User: An isoleucine stands out on a strand of 6-carboxy-5,6,7,8-tetrahydropterin synthase, a greasy side chain among largely polar neighbours. I have that protein as the target, and a 68-residue minibinder.

Target: MYQLAICRDFIAQHYLVGGDWGAENQRHSHHYRVEIQIEHDRLDSHGYLIDIVDLENALSAVIERFKDVTLNDLSEFDGLNPSLEHFARIIHEGLQSRLDFGEQKLIVKLWENERDWAGYRE

Starting binder: QGVYVTDSELNYILEEAVEKGLSKEAAWDRVYNLFPGMPYYYRYGTRPVTKEEFLELYDYYRYLYDNR

Predicted starting complex, target first:
Amino acid sequence: MYQLAICRDFIAQHYLVGGDWGAENQRHSHHYRVEIQIEHDRLDSHGYLIDIVDLENALSAVIERFKDVTLNDLSEFDGLNPSLEHFARIIHEGLQSRLDFGEQKLIVKLWENERDWAGYRE
Amino acid sequence: QGVYVTDSELNYILEEAVEKGLSKEAAWDRVYNLFPGMPYYYRYGTRPVTKEEFLELYDYYRYLYDNR
Repeated sequence: MYQLAICRDFIAQHYLVGGDWGAENQRHSHHYRVEIQIEHDRLDSHGYLIDIVDLENALSAVIERFKDVTLNDLSEFDGLNPSLEHFARIIHEGLQSRLDFGEQKLIVKLWENERDWAGYRE
Repeated sequence: QGVYVTDSELNYILEEAVEKGLSKEAAWDRVYNLFPGMPYYYRYGTRPVTKEEFLELYDYYRYLYDNR
């Protein structure tokens, strides 16, 4: 399998609902890091996976939706706790809507601090 | 007037602000909107940063960026 990855940082806010989560029940910020990985067993005629510039542009556009806002206010999180797991899937969906990955596997990892991450893949 | 931030959050905000040409007052307004003061926003690893301290750090990051 060939692999390609890119990373971006951003800050967004959220609060957790549907339980007693202590400080997490109050609006607060996280410094997120998102890593996008592409996997495929074949390269194109030029020896590349997806065009990295296109991937970077798509990721930047997805992040712009979420950067500096409260996730709970966004329609993507309607009826959902804005957990790290849900956010990783929603970023994955945002990328799929902006770029055609064809048969290549798209994998999202999302950190909310230096240690803890959640991911989404099909 | 102050905010509670981690060192990584502070570094990210200051680096992005100078890289993108954001004024120091606009950078402060951004961080203040993202990280209101105690008690609602206390988190592990945060420390208090006053507006005055933030603006001084901005000047230092601007100097470093301009001389890279």

What are your answers based on?

Reply: Every structure and binding outcome here is computed, not measured. The isoleucine is the target's Ile11, and the starting binder has no reliable modelled position on the target. Each variant edits the current lead and is compared with it.

User: Does Tyr12Phe/Met38Asn hurt or help binding?

Reply: It helps, by prediction, and becomes the current lead. The binder now settles into a defined pose, with Phe12 on its first helix resting against the target's Asp9, Phe10, Ile11 and His31. Asn38, in a loop, makes no lasting contact. Shedding the hydroxyl may suit this partly nonpolar patch, though the edits aren't separated.

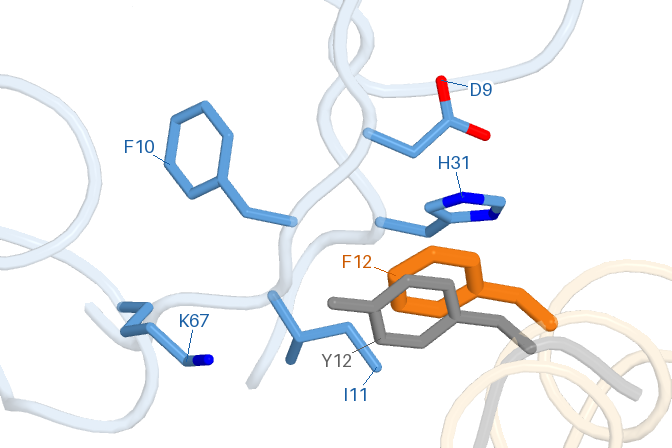
Tyr12Phe beside the target's Asp9, Phe10, Ile11 and His31, with the old side chain gray, the new one orange and target residues blue. In every panel, a dashed line is a polar contact in that particular model; only those that persist from model to model count as bonds in the text.

User: Is Ser8Asp/Leu34Ile/Phe35Arg/Tyr41Phe a gain or a loss?

Reply: A large predicted loss, with no dependable pose left. In the current lead, Leu34 and Phe35 on the second helix both cover the target's Ile11, so a branched replacement and a charged one could spoil that cover. Binder Ser8 only grazes the target, while Tyr41 hydrogen-bonds to the backbone of target Arg27.

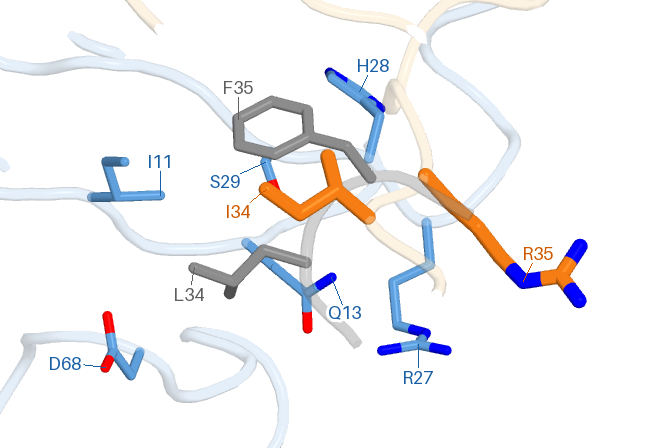
Leu34Ile and Phe35Arg, overlaid on the earlier pose near target Ile11, Gln13 and Ser29.

User: Is Ser8Ala/Ile13Val/Leu34Phe/Tyr41Gln a weaker or stronger partner?

Reply: Much weaker, the prediction says, and it finds no firm placement. Binder Leu34 normally fits against target Ile11, Gln13 and Asp68, where a ring may be too bulky. Valine also shortens binder Ile13, another partner of Ile11, and glutamine removes the ring lying on target Arg27 and His28.

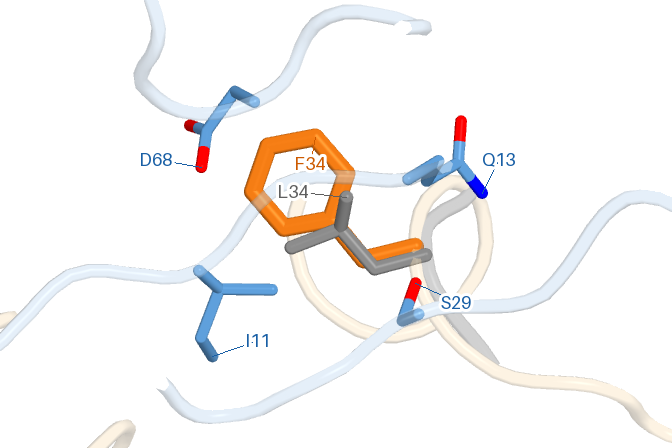
Leu34Phe, overlaid on the earlier pose near target Ile11, Gln13, Ser29 and Asp68.

User: Would Glu9His/Ile13Ala/Asn33Glu/Leu34Ala leave binding unaffected?

Reply: No, predicted binding drops sharply and the pose becomes uncertain. The alanines strip away much of the binder's nonpolar surface around target Ile11, a plausible cause. Binder Glu9 and Asn33 only brush target His31 and Gln13, respectively.

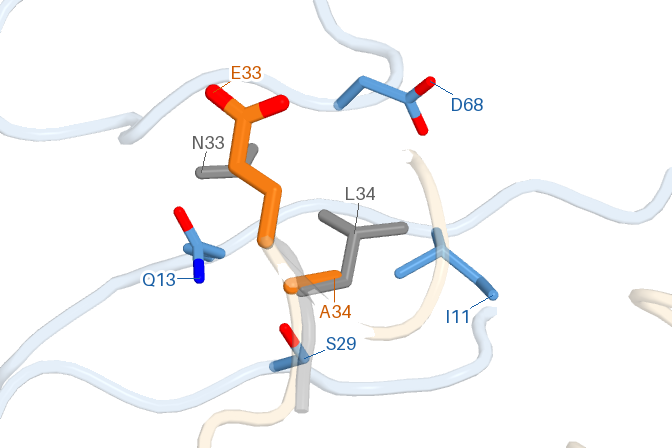
Leu34Ala and Asn33Glu, overlaid on the earlier pose near target Ile11, Gln13 and Asp68.

User: Does Ile13Leu/Pro36Leu/Asn38Asp help or hurt?

Reply: Neither, as modelled, so the current lead stays. Binder Leu13 meets target Ile11 just as isoleucine does, and position 36 remains out of contact. Asp38 newly touches target His28 and hydrogen-bonds to the Ser29 backbone. Binder Pro39 gains target Ala23 and Gln26, but binder Tyr41 leaves His28, so the changes may cancel.

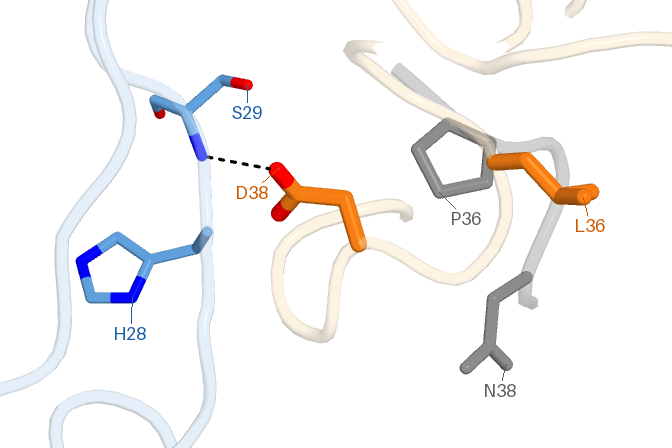
Asn38Asp and Pro36Leu near target His28 and Ser29, with the old binder overlaid on the new pose.

User: Gain or loss for Ser8Arg/Tyr41Phe/Arg43Lys?

Reply: A computed gain, and all these edits carry forward. Where serine hardly reaches, Arg8 lies against target His31 and Glu114 and hydrogen-bonds to the side chain and backbone of His31. Its length and charge plausibly suit a spot beside an acid. In the binder's loop, Phe41 gives up target Arg27 but keeps His28, and Lys43 just skims Ser29.

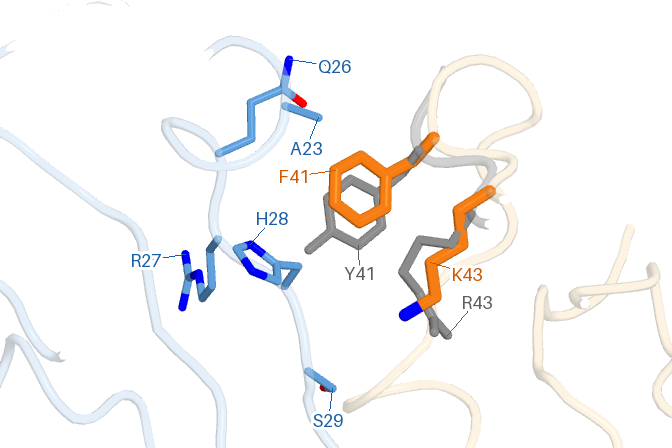
Tyr41Phe and Arg43Lys near target Arg27, His28 and Ser29.

User: Does Glu9Val/Arg30Tyr/Tyr40Asp make a stronger or weaker partner?

Reply: Weaker, in the prediction. Tyr30 on the second helix touches and hydrogen-bonds to target Asp68, but cannot replace arginine's salt bridge there. The bridge from binder Glu16 to target Lys67 also goes. Val9 rests on target His31, and Asp40 loses tyrosine's faint touch on Gln26. The lost charge pairs may be the cost.

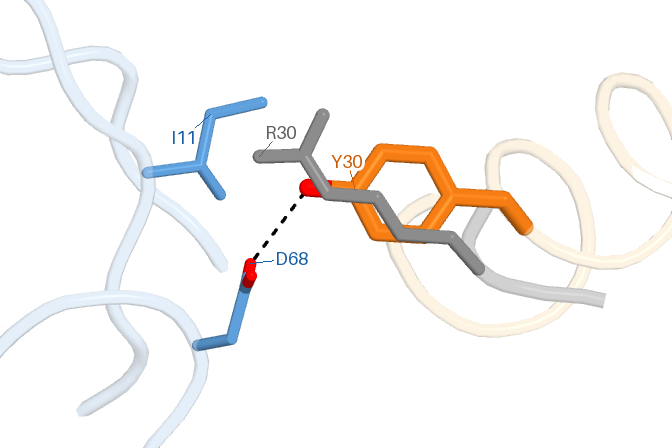
Arg30Tyr near target Asp68 and Ile11.

User: Is binding unchanged by Arg8Ser/Glu9Gln/Lys20Trp/Lys43Gln?

Reply: No, it is predicted to fall steeply, with no trustworthy pose. Serine gives up arginine's reach to target His31 and Glu114. Binder Glu9 and Lys43 have only marginal contacts to lose, and Lys20 sits near the like-charged target Lys67. The blame can't be assigned to one edit.

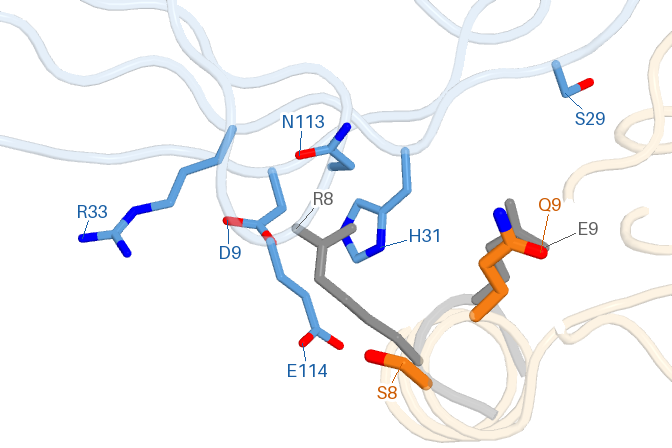
Arg8Ser and Glu9Gln, overlaid on the earlier pose near target His31, Arg33 and Glu114.

User: Does Gly2Glu/Val31Ala/Pro36Glu/Tyr40Leu hurt or help?

Reply: It is expected to help, and this becomes the current lead. Tyr40 scarcely meets target Gln26, whereas Leu40 nestles against Ala23, Glu24 and His28. A compact nonpolar side chain may fit this loop position better. The other edited residues make no stable contact, though they could affect the fold. Binder Leu34 loses a backbone hydrogen bond to target Gln13.

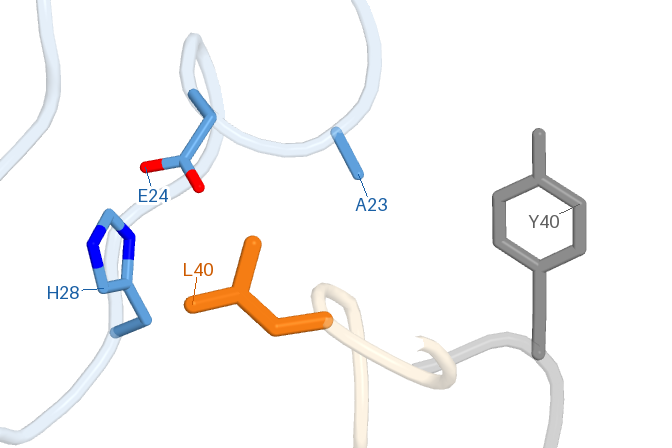
Tyr40Leu near target Ala23, Glu24 and His28, with the old binder overlaid on the new pose.

User: Is Lys20Glu/Leu22Gln a loss or a gain?

Reply: A predicted gain, and both edits are kept. Lys20 on the first helix has no steady partner, while Glu20 forms a salt bridge with target Lys67, the likeliest explanation. Position 22 stays off the interface. The pose also shifts: binder Glu9 takes over hydrogen bonding to target His31 from Arg8, binder Leu34 regains its bond to Gln13, and binder Leu40 leaves Ala23.

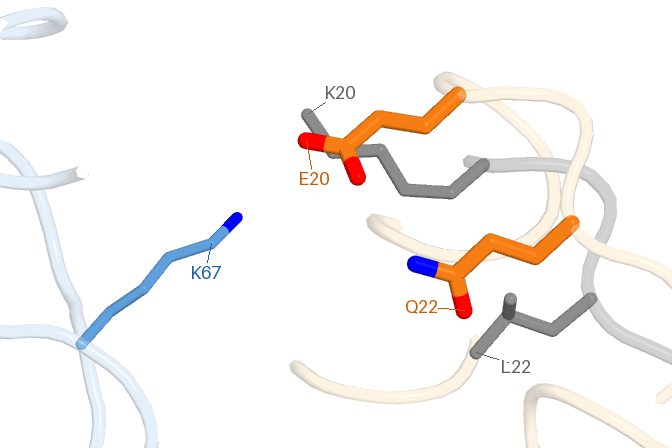
Lys20Glu and Leu22Gln, with target Lys67.

User: Weaker or stronger with Arg8Ser/Val18Ala/Asn38Asp/Phe41Tyr?

Reply: Far weaker, as computed, and the pose moves. In the current lead, Phe41 lies against target Ala23, Glu24, His28 and His30, and bonds backbone to backbone with Ser29. Tyr41 keeps only Ala23. Asp38 loses asparagine's hydrogen bonds to target Arg27 and Ser29, Ser8 hardly reaches His31, and position 18 touches nothing. The loop's loosened grip probably matters.

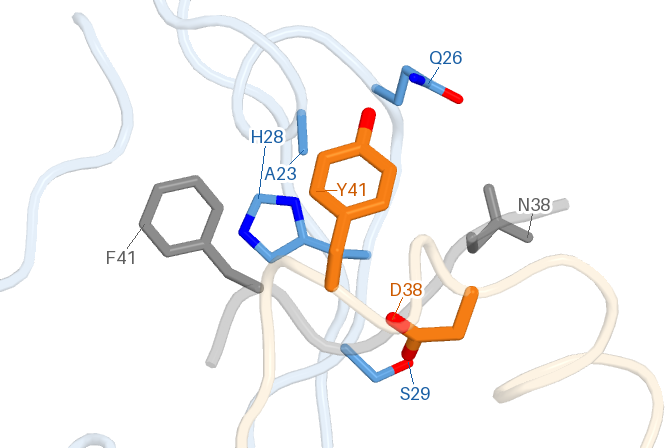
Phe41Tyr and Asn38Asp near target Ala23, His28 and Ser29, with the old binder overlaid on the new pose.

User: Would Phe12His/Glu16Tyr/Arg30His/Leu34Arg leave binding as it is?

Reply: No, modelled binding falls a long way, and no clear pose remains. Polar side chains replace binder Phe12 and Leu34, both of which shelter target Ile11. Histidine is also a poor substitute for Arg30 in the salt bridge to target Asp68, while binder Glu16 only grazes Lys67. Several supports probably go at once.

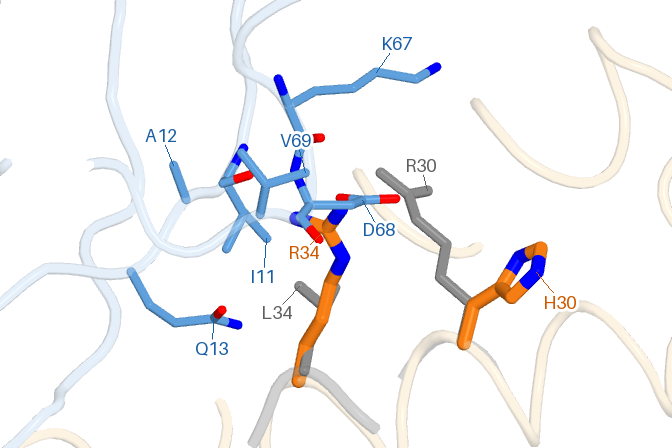
Leu34Arg and Arg30His, overlaid on the earlier pose near target Ile11, Lys67 and Asp68.

User: Does Leu40Tyr/Glu53Gln help or hurt?

Reply: It hurts badly, by prediction. Leu40 now rests on target Ser29, and tyrosine finds no lasting contact. Position 53, on the third helix, touches the target in neither form. Binder Glu9 also lets go of target His31, though Arg8 bonds to it instead. The ring may fit poorly, but the contacts don't fully explain so large a drop.

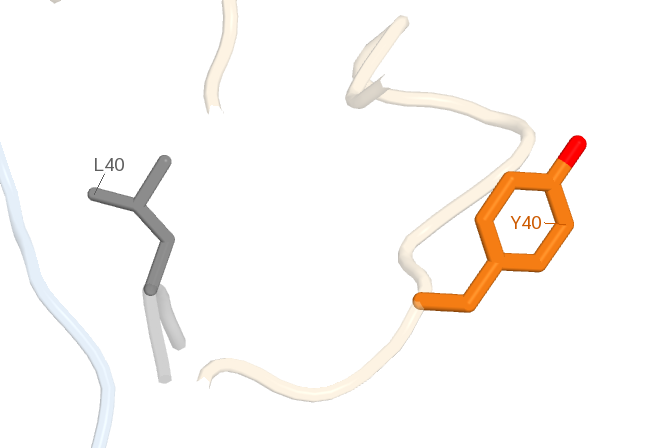
Leu40Tyr, with the old binder overlaid on the new pose and no target residue close enough to draw.

User: Is Asn11Asp/Val18Ala/Leu40Tyr a gain or a loss?

Reply: A loss in the prediction. Tyr40 again gives up target Ser29, binder Glu9 leaves His31, and binder Asn38 leaves Gln13. Binder positions 11 and 18 have no steady contact before or after. The repeat strengthens the case for leucine at 40 without isolating it.

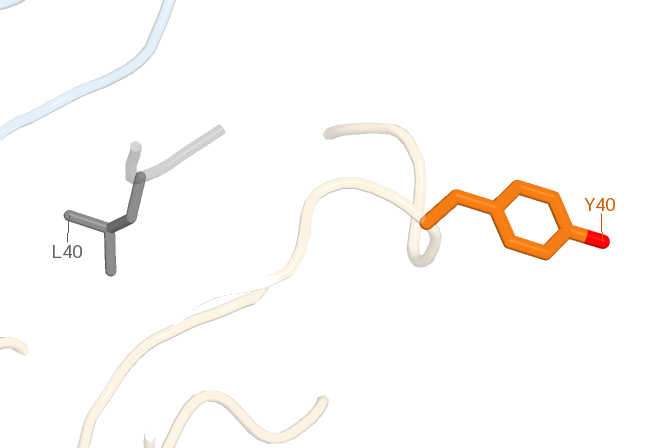
Leu40Tyr, with the old binder overlaid on the new pose and no target residue within drawing range.

User: Is Arg30Ile/Pro39Arg/Phe41Leu a weaker or stronger partner?

Reply: It is expected to be much weaker. Ile30 cannot form the salt bridge to target Asp68, and Arg39 loses proline's backbone hydrogen bond with Ser29. Leu41 keeps target Ala23 and His28 but drops Glu24, His30 and its own bond to Ser29. Proline's rigidity and phenylalanine's broad face may hold the loop against that strand.

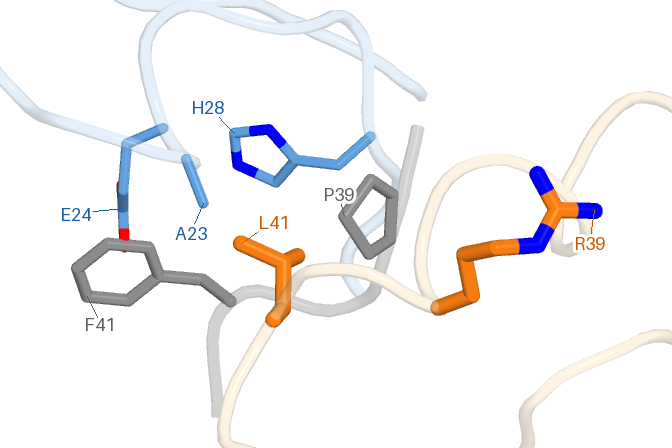
Phe41Leu and Pro39Arg near target Ala23, Glu24 and His28, with the old binder overlaid on the new pose.

User: Is it true that Arg8Ser/Gly45Pro leaves binding unaffected?

Reply: Yes, essentially, as modelled, and the current lead stays. Ser8 trades arginine's packing on target His31 and Glu114 for a hydrogen bond to His31, and removes a positive charge near target Arg33. Binder Glu9 shifts its hydrogen bond to target Ser29, and position 45 makes no contact. Arginine at 8 therefore looks replaceable here.

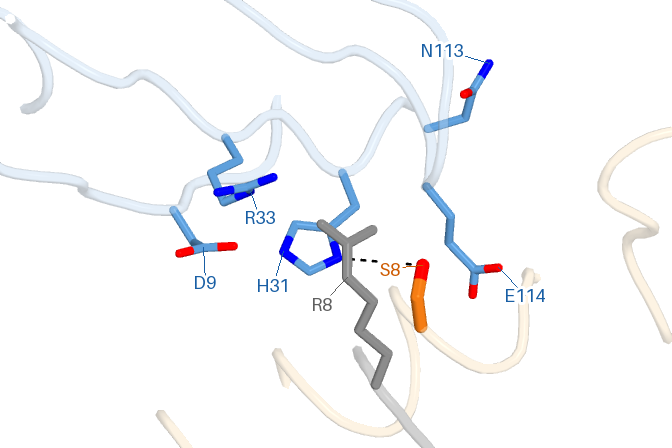
Arg8Ser near target His31, Arg33 and Glu114.

User: Does Arg8Lys/Glu9Asp/Leu34Ile/Tyr42Asn hurt or help?

Reply: It hurts predicted binding greatly, although Lys8 forms a salt bridge with target Glu114 and Asp9 still bonds to His31. Asn42 loses all of tyrosine's hold on target His30, Glu112 and Asn113. Ile34 keeps target Ile11 but loses Asp68 and Gln13, and binder Phe35 comes off Ile11 and Ser29. The lost packing probably outweighs the new charge pair.

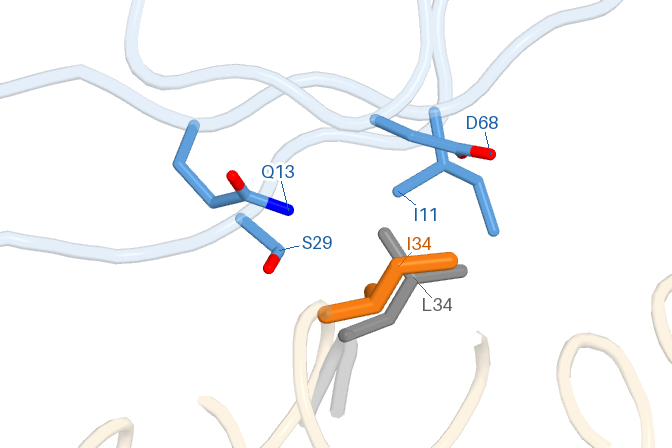
Leu34Ile near target Ile11, Gln13, Ser29 and Asp68.

User: Is Arg8Ser/Asn11Asp a gain or a loss?

Reply: A large computed loss. Ser8 again hydrogen-bonds to target His31, but binder Glu9 loses that histidine and binder Asn38 loses Gln13. Since serine is tolerated alongside Gly45Pro, suspicion falls on binder Asp11 or the combination. Position 11 has no steady target contact, so the reason is unclear.

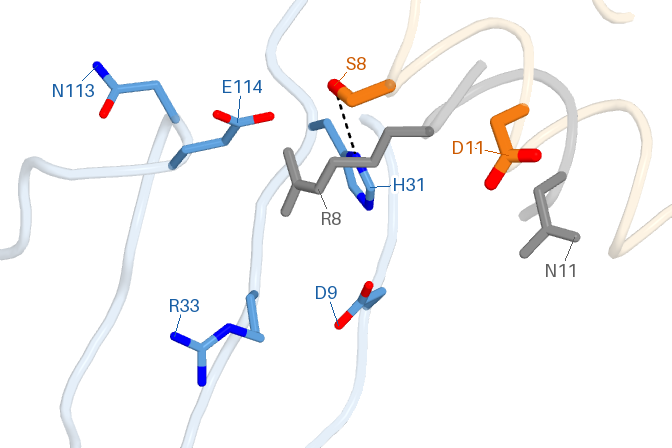
Arg8Ser and Asn11Asp near target Asp9, His31, Arg33 and Glu114.

User: Which design comes out best overall?

Reply: The current lead, reached with Lys20Glu/Leu22Gln. It also carries Tyr12Phe/Met38Asn, Ser8Arg/Tyr41Phe/Arg43Lys and Gly2Glu/Val31Ala/Pro36Glu/Tyr40Leu. It is predicted to bind far better than the start, with a confidently modelled interface.

Final binder: QEVYVTDRELNFILEEAVEEGQSKEAAWDRAYNLFEGNPLFYKYGTRPVTKEEFLELYDYYRYLYDNR

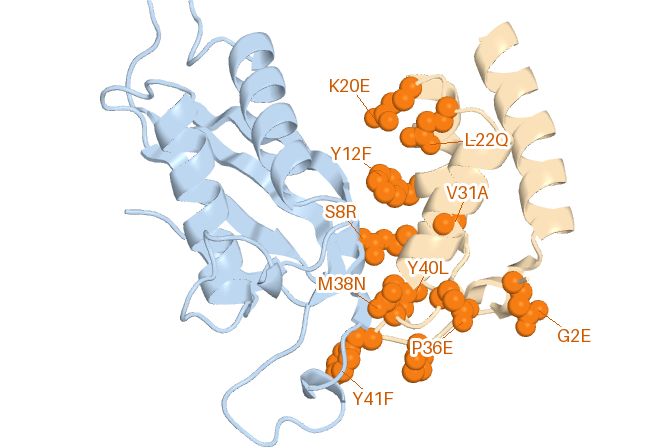
The final complex, with the target pale blue, the binder pale orange and side chains that differ from the start as orange spheres.

User: What does this target want from a binder?

Reply: The predictions favor nonpolar cover for target Ile11, supplied by binder Phe12, Ile13, Leu34 and Phe35. They favor complementary charges beside it, with binder Glu20 facing target Lys67 and binder Arg30 facing Asp68. At target His31 they favor a polar partner such as binder Glu9, while position 8 is more forgiving.

They also favor a loop laid along target Ser29. Binder Asn38 and Pro39 supply hydrogen bonds, Leu40 packs compactly, and the rings of Phe41 and Tyr42 flank target His30, with Tyr42 also bonding to Glu112.

Because edits come in groups, the warnings are inferences. The predictions disfavor replacing binder Leu34, putting polar side chains over target Ile11, removing binder Arg30's charge, placing tyrosine at 40 or aspartate at 11, and giving up the rings at 41 and 42.